# Nanobody substitutions against an ASCH domain-containing protein from Pyramidobacter

Target sequence: MKALSVRQPYAWFIESGEKEVEYRTWKTDYRGDLLICASTNREPGIVEEFGVEGMKQCPAGVAVCVATLADIQPTEGIWGWILKNPRPVEYFPVKGKLHLFEVDDGLIRFSERRCKTPTELEQEPEFD

Starting nanobody (VHH): QVQLVESGGGSVQAGGSLRLSCAASGKWFFFKGVGWFRQAPGKEREGVAALRTGGGSTYYADSVKGRFTVSLDNAKNTVYLQMNSLKPEDTALYYCAALYSEIPNPLNPEFYEYWGQGTQVTVSA

A model of the two together, with the target as the first chain:
């Protein structure tokens, strides 16, 4: 399966369905299922903003979901990759590469894991 | 789902000021871009003011430079548009918008994934 590396928490945002467009400076003619792999580096601040429950949604260095690459739209010098129907997979280690790369389909097992969106996770109250 | 809610619109005389607010159901911290857009009747939606959350860089349409200021208050999880020296030409429905990706032009509405319902600003001569 063709695969794409995405930094956390944005791989979680794709898996949960909250992030539907991934912008890249490059495009592909490929359409169909795409394995979303969390890169080894996370953005800072995940625990501070989403707590331990948010960090549990943000593993690094693993495949996290399959999403359908439905289309790529040009927008002012870059390309928006339209991602649909995200389906969680059982985590497995993936050595990511730049651009699209191949992962053996035999490693991919769809998960019954329920993924909460960033919006569904409770934020700290603004007032005490 | 991300929800954005604008407030602070209204009617004002030319030369007056208004401050628009945008509240988000998610955390503004992980949005890469935040912007204010406007649409007057019979016109296309246009970028007014935007910022990049990570670096604090701000962007303004030429028609509003020096009059409008966009800002983010992470503690209140709110984005503001301070509008000073208002003109009748500023009359429009104002939207806040957000996106999760780095982009080359934060004033281009085509990049934005999430939109509020809009708040009306009316400037009388």
């Amino acid at each position: 399966m063709k695969a794409l590396s995405v930094r956390q928490p944005y791989a979680w945002f794709i898996e949960s369905g909250e992030k539907e467009v991934e912008y890249r400076t490059w495009k592909t003619d490929y359409r169909g299922d795409l394995l979303i792999c969390a890169s080894t580096n996370r953005e800072p601040g995940i625990v501070e903003e989403f707590g331990v429950e948010g960090m549990k949604q943000c593993p690094a260095g693993v495949a996290v979901c399959v999403a359908t690459l439905a289309d790529i739209q040009p927008t002012e010098g870059i390309w928006g990759w339209i991602l649909k129907n995200p389906r969680p997979v059982e985590y497995f280690p993936v050595k990511g590469k730049l651009h699209l790369f191949e992962v053996d389909d035999g490693l991919i097992r769809f998960s019954e894991r329920r993924c909460k969106t960033p919006t569904e996770l409770e934020q700290e109250p603004e007032f005490d | 789902q991300v929800q954005l809610v604008e407030s602070g619109g209204g009617s004002v005389q030319a030369g007056g000021s208004l401050r628009l607010s945008c509240a988000a159901s998610g955390k503004w911290f992980f949005f890469k871009g935040v912007g204010w857009f406007r649409q007057a009747p019979g016109k296309e939606r246009e970028g007014v003011a935007a910022l990049r959350t990570g670096g604090g860089s701000t962007y303004y349409a030429d028609s509003v430079k020096g009059r409008f200021t966009v800002s983010l208050d992470n503690a209140k999880n709110t984005v503001y548009l301070q509008m000073n020296s208002l003109k009748p030409e500023d009359t429009a429905l104002y939207y806040c918008a957000a996106l999760y990706s780095e982009i080359p032009n934060p004033l281009n509405p085509e990049f934005y994934e999430y939109w509020g319902q809009g708040t009306q600003v009316t400037v009388s001569a």

The site combined target helices (Y10, F13, E49), strands (V21, Y23, I78) and loops rich in charged residues (E18, K19, E43, E76). The binder's CDR1 lay against the helices, while CDR3 stretched from target Y10 to I78. Residues are numbered sequentially along each chain, without an antibody numbering scheme.

All structures and binding outcomes were computational predictions, and none was measured. Each trial made one substitution in the incumbent, the best design up to that point, and was compared with it.

## CDR3 along the target's strands and loops

The first trial, L99V in CDR3, ranked better. Leucine had made no steady contact with the target, and valine only grazed target Y23. Elsewhere, the backbones of binder Q1 and K27 gained hydrogen bonds to target T119 and E49, respectively, and binder F30 gained packing on target Y10. The benefit was probably indirect, perhaps because the smaller, branched side chain altered how the loop sat. V99 was carried forward.

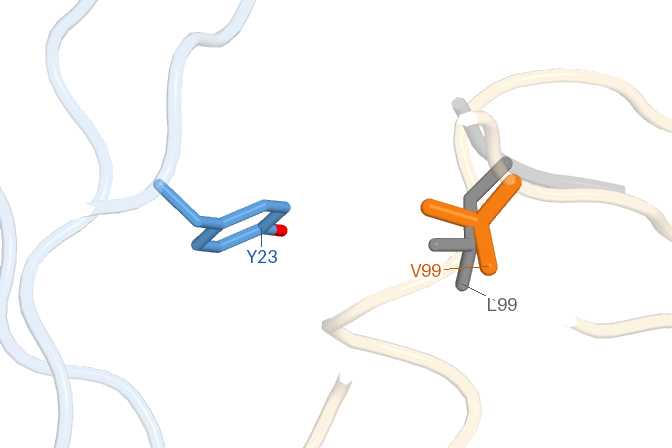
L99V beside target Y23, with the old side chain in gray, the new one in orange and target residues in blue. Each close-up shows one of several predicted models, with close polar atoms joined by dashes; only those that persist from model to model count as bonds in the text.

P104R, further along CDR3, came out behind in the prediction and was dropped. Proline had packed on target I78, whereas arginine lay against target G77 and hydrogen-bonded to its backbone. Binder K27 lost its bond to target E49, although it and binder S101 picked up other contacts. Proline restricts backbone motion, and losing that restraint may have cost more than the new contacts supplied.

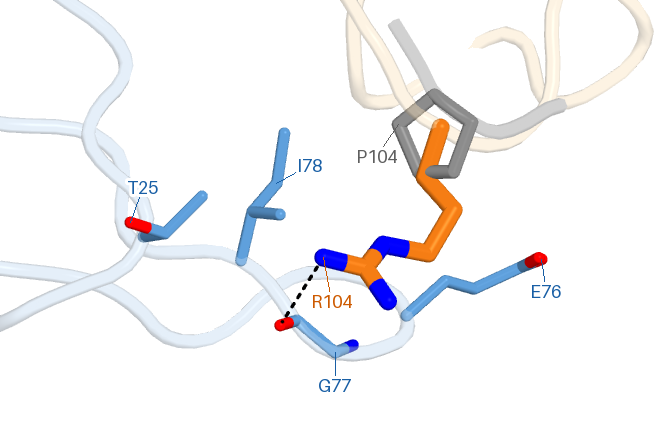
P104R with target T25, E76, G77 and I78.

With N105F, the modelled interaction became far weaker, and the incumbent stood. This CDR3 asparagine had both packed on and hydrogen-bonded to target E76. Phenylalanine kept only the packing, and binder K27 again lost its bond to target E49. An amide can donate a hydrogen bond to a carboxylate and a phenyl ring cannot, which likely explains the preference.

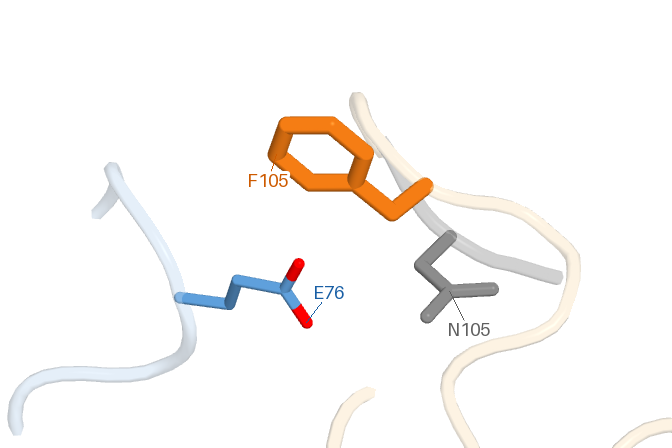
N105F next to target E76.

S101D outperformed the incumbent in silico and replaced it. The CDR3 serine had hydrogen-bonded to target K19 and packed on target Y23. Aspartate kept the packing, formed a salt bridge with K19 and added a hydrogen bond to the Y23 backbone. The binder's N-terminal Q1 and V2 also gained hydrogen bonds to target G17 and E18, and binder K27 packed on target E122. Pairing with the lysine apparently outweighed the like charge of nearby target E22.

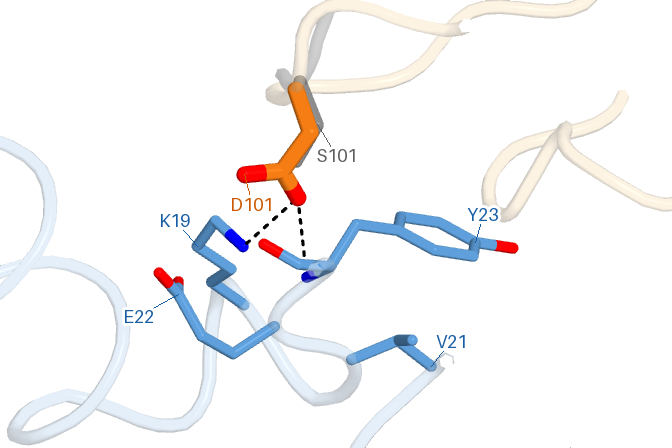
S101D among target K19, V21, E22 and Y23.

At the neighboring position, Y100D ranked far worse and was rejected. Tyrosine had packed against target Y10, F13, E18 and K19, but the aspartate variant could not be placed reliably on the target, so its contacts are unknown. Removing a broad ring from this partly aromatic surface was a plausible cause, and a negative charge near target E18 may have added to the cost.

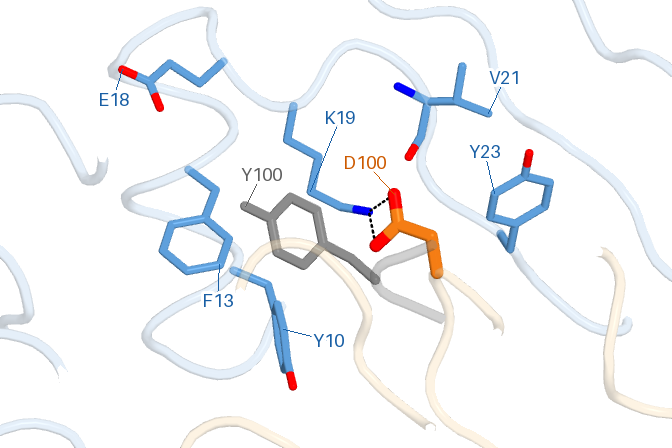
Y100D with target Y10, F13, E18, K19, V21 and Y23.

## Aromatic positions in CDR1 and CDR3

F30W in CDR1 fell far behind in the prediction. Phenylalanine had nestled among target P9, Y10, F13, G45, I46, E49 and F50. Tryptophan retained most of these contacts and the backbone hydrogen bond to Y10, but exchanged packing on Y10 for packing on target E43. The binder's N-terminal bonds to target G17 and E18 disappeared, as did its K27 packing on target E122. The larger ring may have fitted this largely hydrophobic pocket only by shifting the binder, and F30 was retained.

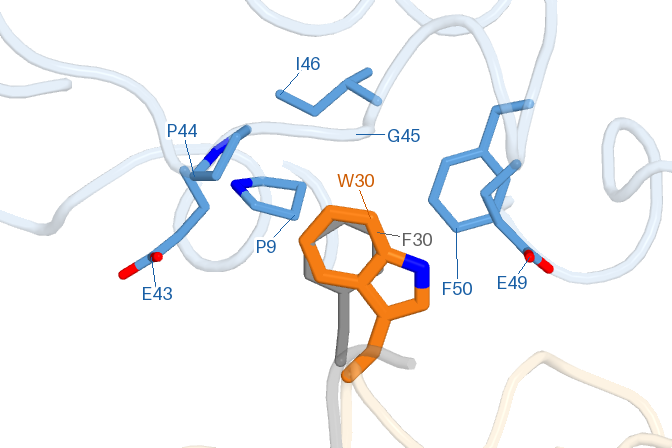
F30W among target P9, E43, P44, G45, I46, E49 and F50.

Y100L also ranked far worse, leaving the incumbent unchanged. As with aspartate, no trustworthy binding arrangement emerged to replace tyrosine's contacts with target Y10, F13, E18 and K19. Leucine is uncharged and hydrophobic, so charge alone could not explain both results. Together they suggested a need for tyrosine's reach and flat aromatic face, possibly with its hydroxyl.

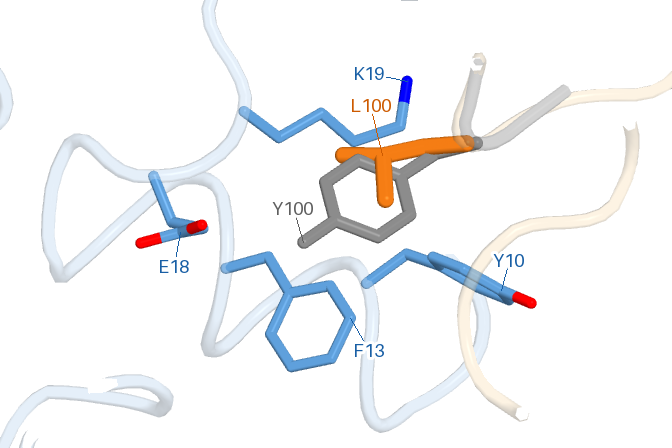
Y100L laid onto the incumbent's pose, with target Y10, F13, E18 and K19.

W28F left the modelled interaction about the same and was not adopted. Neither ring made steady contact with the target from this CDR1 position. Although close in sequence to binder F30, it appeared to contribute little directly to the interface.

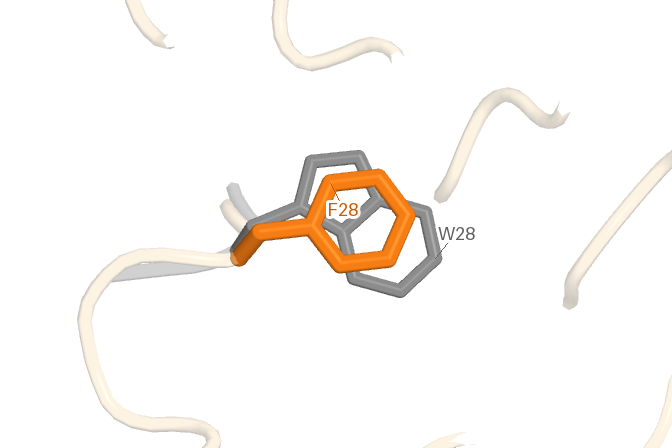
W28F, with no target residue close enough to be drawn.

## The middle and base of CDR3

P104H underperformed the incumbent by a wide margin in silico and was discarded. Histidine preserved proline's packing on target I78, and added packing on target E76 and a hydrogen bond to its backbone. Binder N108 and E110 also gained contacts, while binder Q1 and V2 lost their bonds to target G17 and E18. Since histidine kept I78 and arginine did not, that contact could not account for both outcomes. Proline's compact shape or its hold on the loop was the likelier common factor.

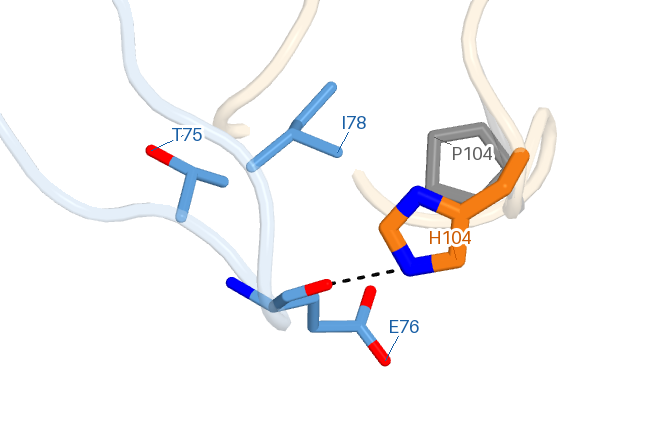
P104H beside target T75, E76 and I78.

Y114K, at the base of CDR3, made the modelled interaction far stronger and became the incumbent. Tyrosine had hydrogen-bonded to the backbone of target E18. Lysine maintained that bond, packed on E18 and formed a salt bridge with it. Binder E110 gained a backbone hydrogen bond to target Y23 and binder E113 packed on target K19, though binder K27 lost its packing on target E122. A long, positively charged side chain seemed well matched to this acidic loop residue.

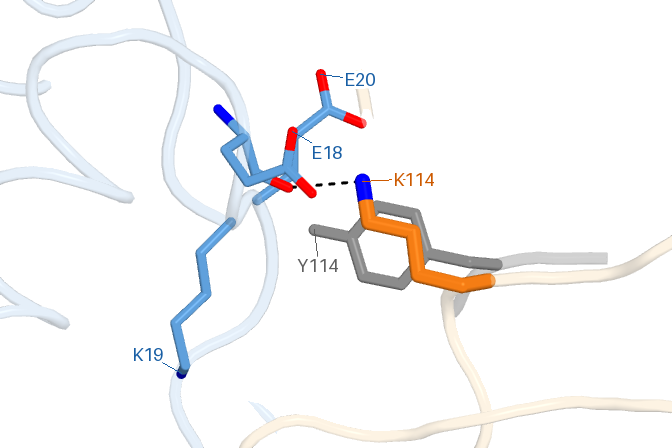
Y114K with target E18, K19 and E20.

E113Q ranked level with the new incumbent and was not kept. Glutamate had packed along target K19, E20 and V21 and hydrogen-bonded to the backbones of E20 and V21, at the price of a like charge near E20. Glutamine retained only the V21 bond, and binder D101 lost its bond to the target Y23 backbone. Relief from repulsion may have roughly balanced the lost contacts.

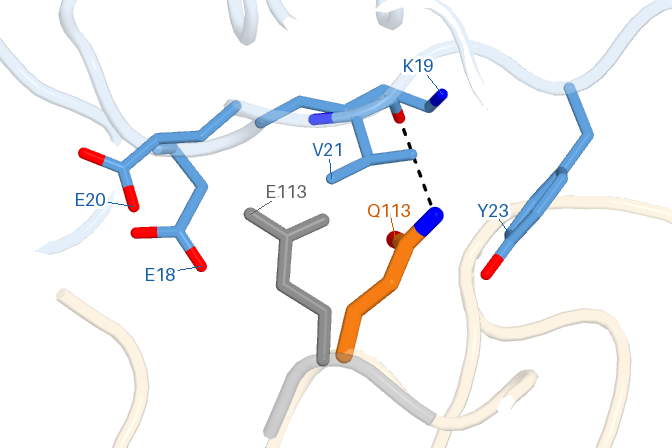
E113Q alongside target E18, K19, E20, V21 and Y23.

## CDR1 beside target E49 and E122

K27R came out about even in the prediction, so lysine stayed. Lysine had packed on target E49, hydrogen-bonded to the backbone of target E48, and used its own backbone to bond to target E49 and E122. Arginine kept the E49 contacts but not the others, while binder V2 gained a backbone hydrogen bond to target T119. Despite the acidic surroundings, neither side chain formed a salt bridge.

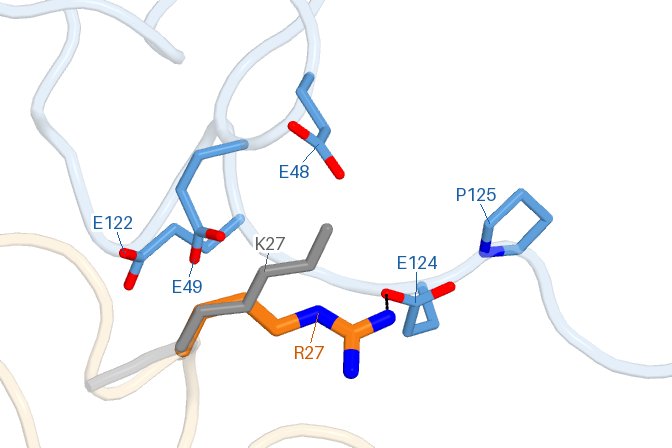
K27R near target E48, E49, E122, E124 and P125.

K27H likewise made no appreciable difference to the ranking and was not carried forward. Histidine lost the bond to target E48, kept the backbone bonds to target E49 and E122, and packed on both. All the residues tried here shared packing on E49 and a backbone bond to it, suggesting that these mattered more than a full positive charge.

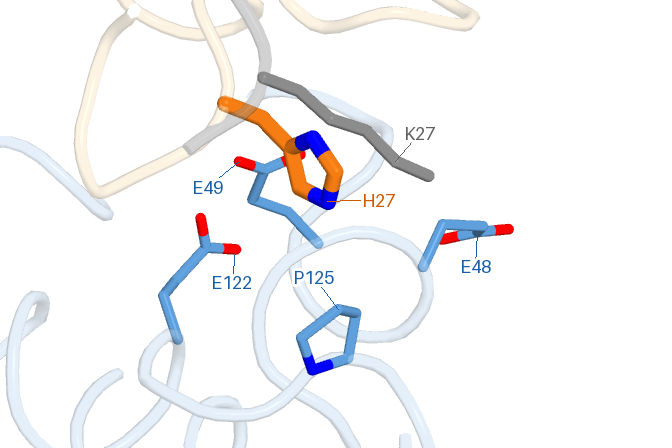
K27H near target E48, E49, E122 and P125.

G26D left the modelled interaction far weaker and was rejected. Glycine had only brushed target E49 and E122, and the aspartate variant had no dependable pose from which to read contacts. A carboxylate near those glutamates could have been repelled, or the loop may have needed glycine's small size and backbone freedom. This trial could not separate those explanations.

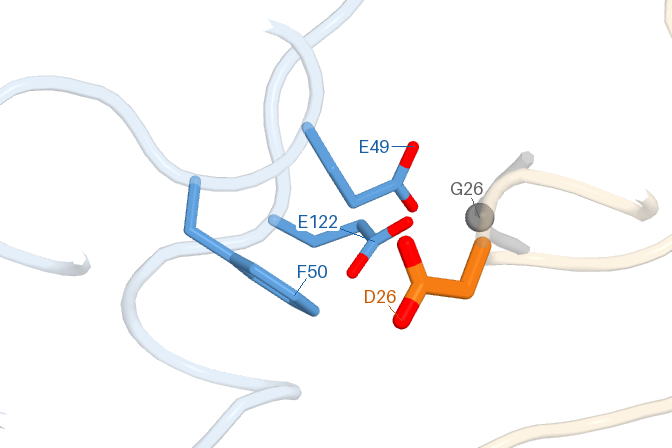
G26D laid onto the incumbent's pose, with target E49, F50 and E122.

## CDR3 at target K19

D101S, which restored the starting residue, ranked worse, and aspartate was retained. Serine still packed on target Y23, but lost the bond to its backbone and replaced the salt bridge to target K19 with a hydrogen bond. Binder E113 shifted away from target E20 and formed its own salt bridge with K19, which evidently did not compensate. Aspartate was thus preferred at 101 with either tyrosine or lysine at binder position 114.

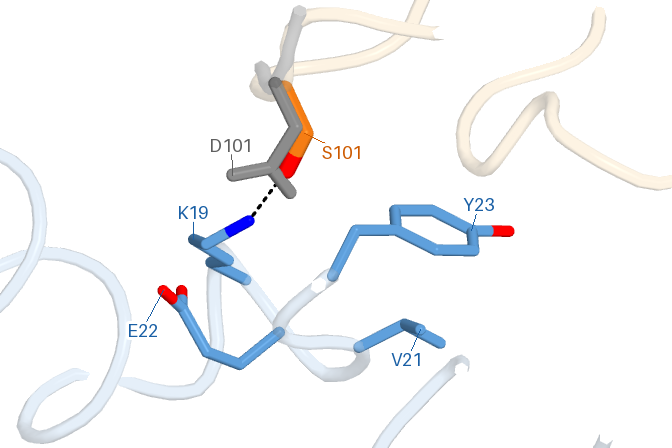
D101S among target K19, V21, E22 and Y23.

## The assembled interface

The best design overall carried L99V, S101D and Y114K. It ranked far better than the starting nanobody, and its interface was predicted with confidence.

Final sequence: QVQLVESGGGSVQAGGSLRLSCAASGKWFFFKGVGWFRQAPGKEREGVAALRTGGGSTYYADSVKGRFTVSLDNAKNTVYLQMNSLKPEDTALYYCAAVYDEIPNPLNPEFYEKWGQGTQVTVSA

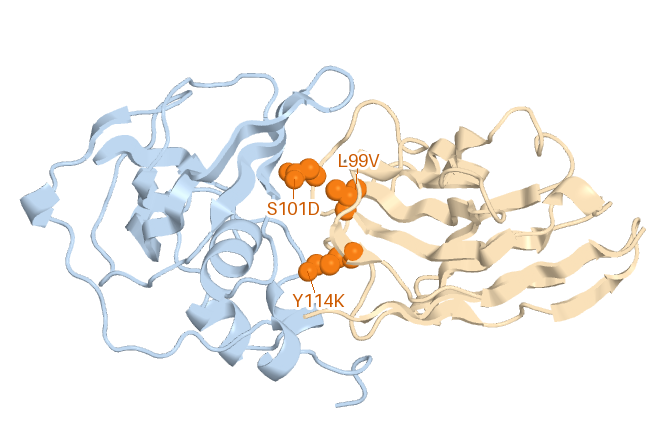
The whole final complex, with the target in pale blue, the binder in pale orange and the side chains that differ from the start as orange spheres.

The predictions favored a binder with closely fitted aromatic anchors: F30 in the pocket around target P9, F13, I46 and F50, and Y100 across target Y10, F13, E18 and K19. They also favored complementary charges on that target loop, with aspartate at binder 101 for K19 and lysine at binder 114 for E18. Near target E76 and I78, they preferred proline at binder 104 and a hydrogen-bonding asparagine at 105. Valine was preferred to leucine at binder 99, probably for indirect reasons.

Binder K32, paired with target E43, and binder F111, packed across target Y23, T75, E76 and I78, also supported the modelled interface but were never varied. Binder positions 27, 28 and 113 tolerated the substitutions tried without improving. The predictions argued against enlarging F30 to tryptophan, replacing Y100 with a smaller nonaromatic residue, exchanging P104 for a bulky polar one, putting a nonpolar ring at 105, or introducing an acid at G26.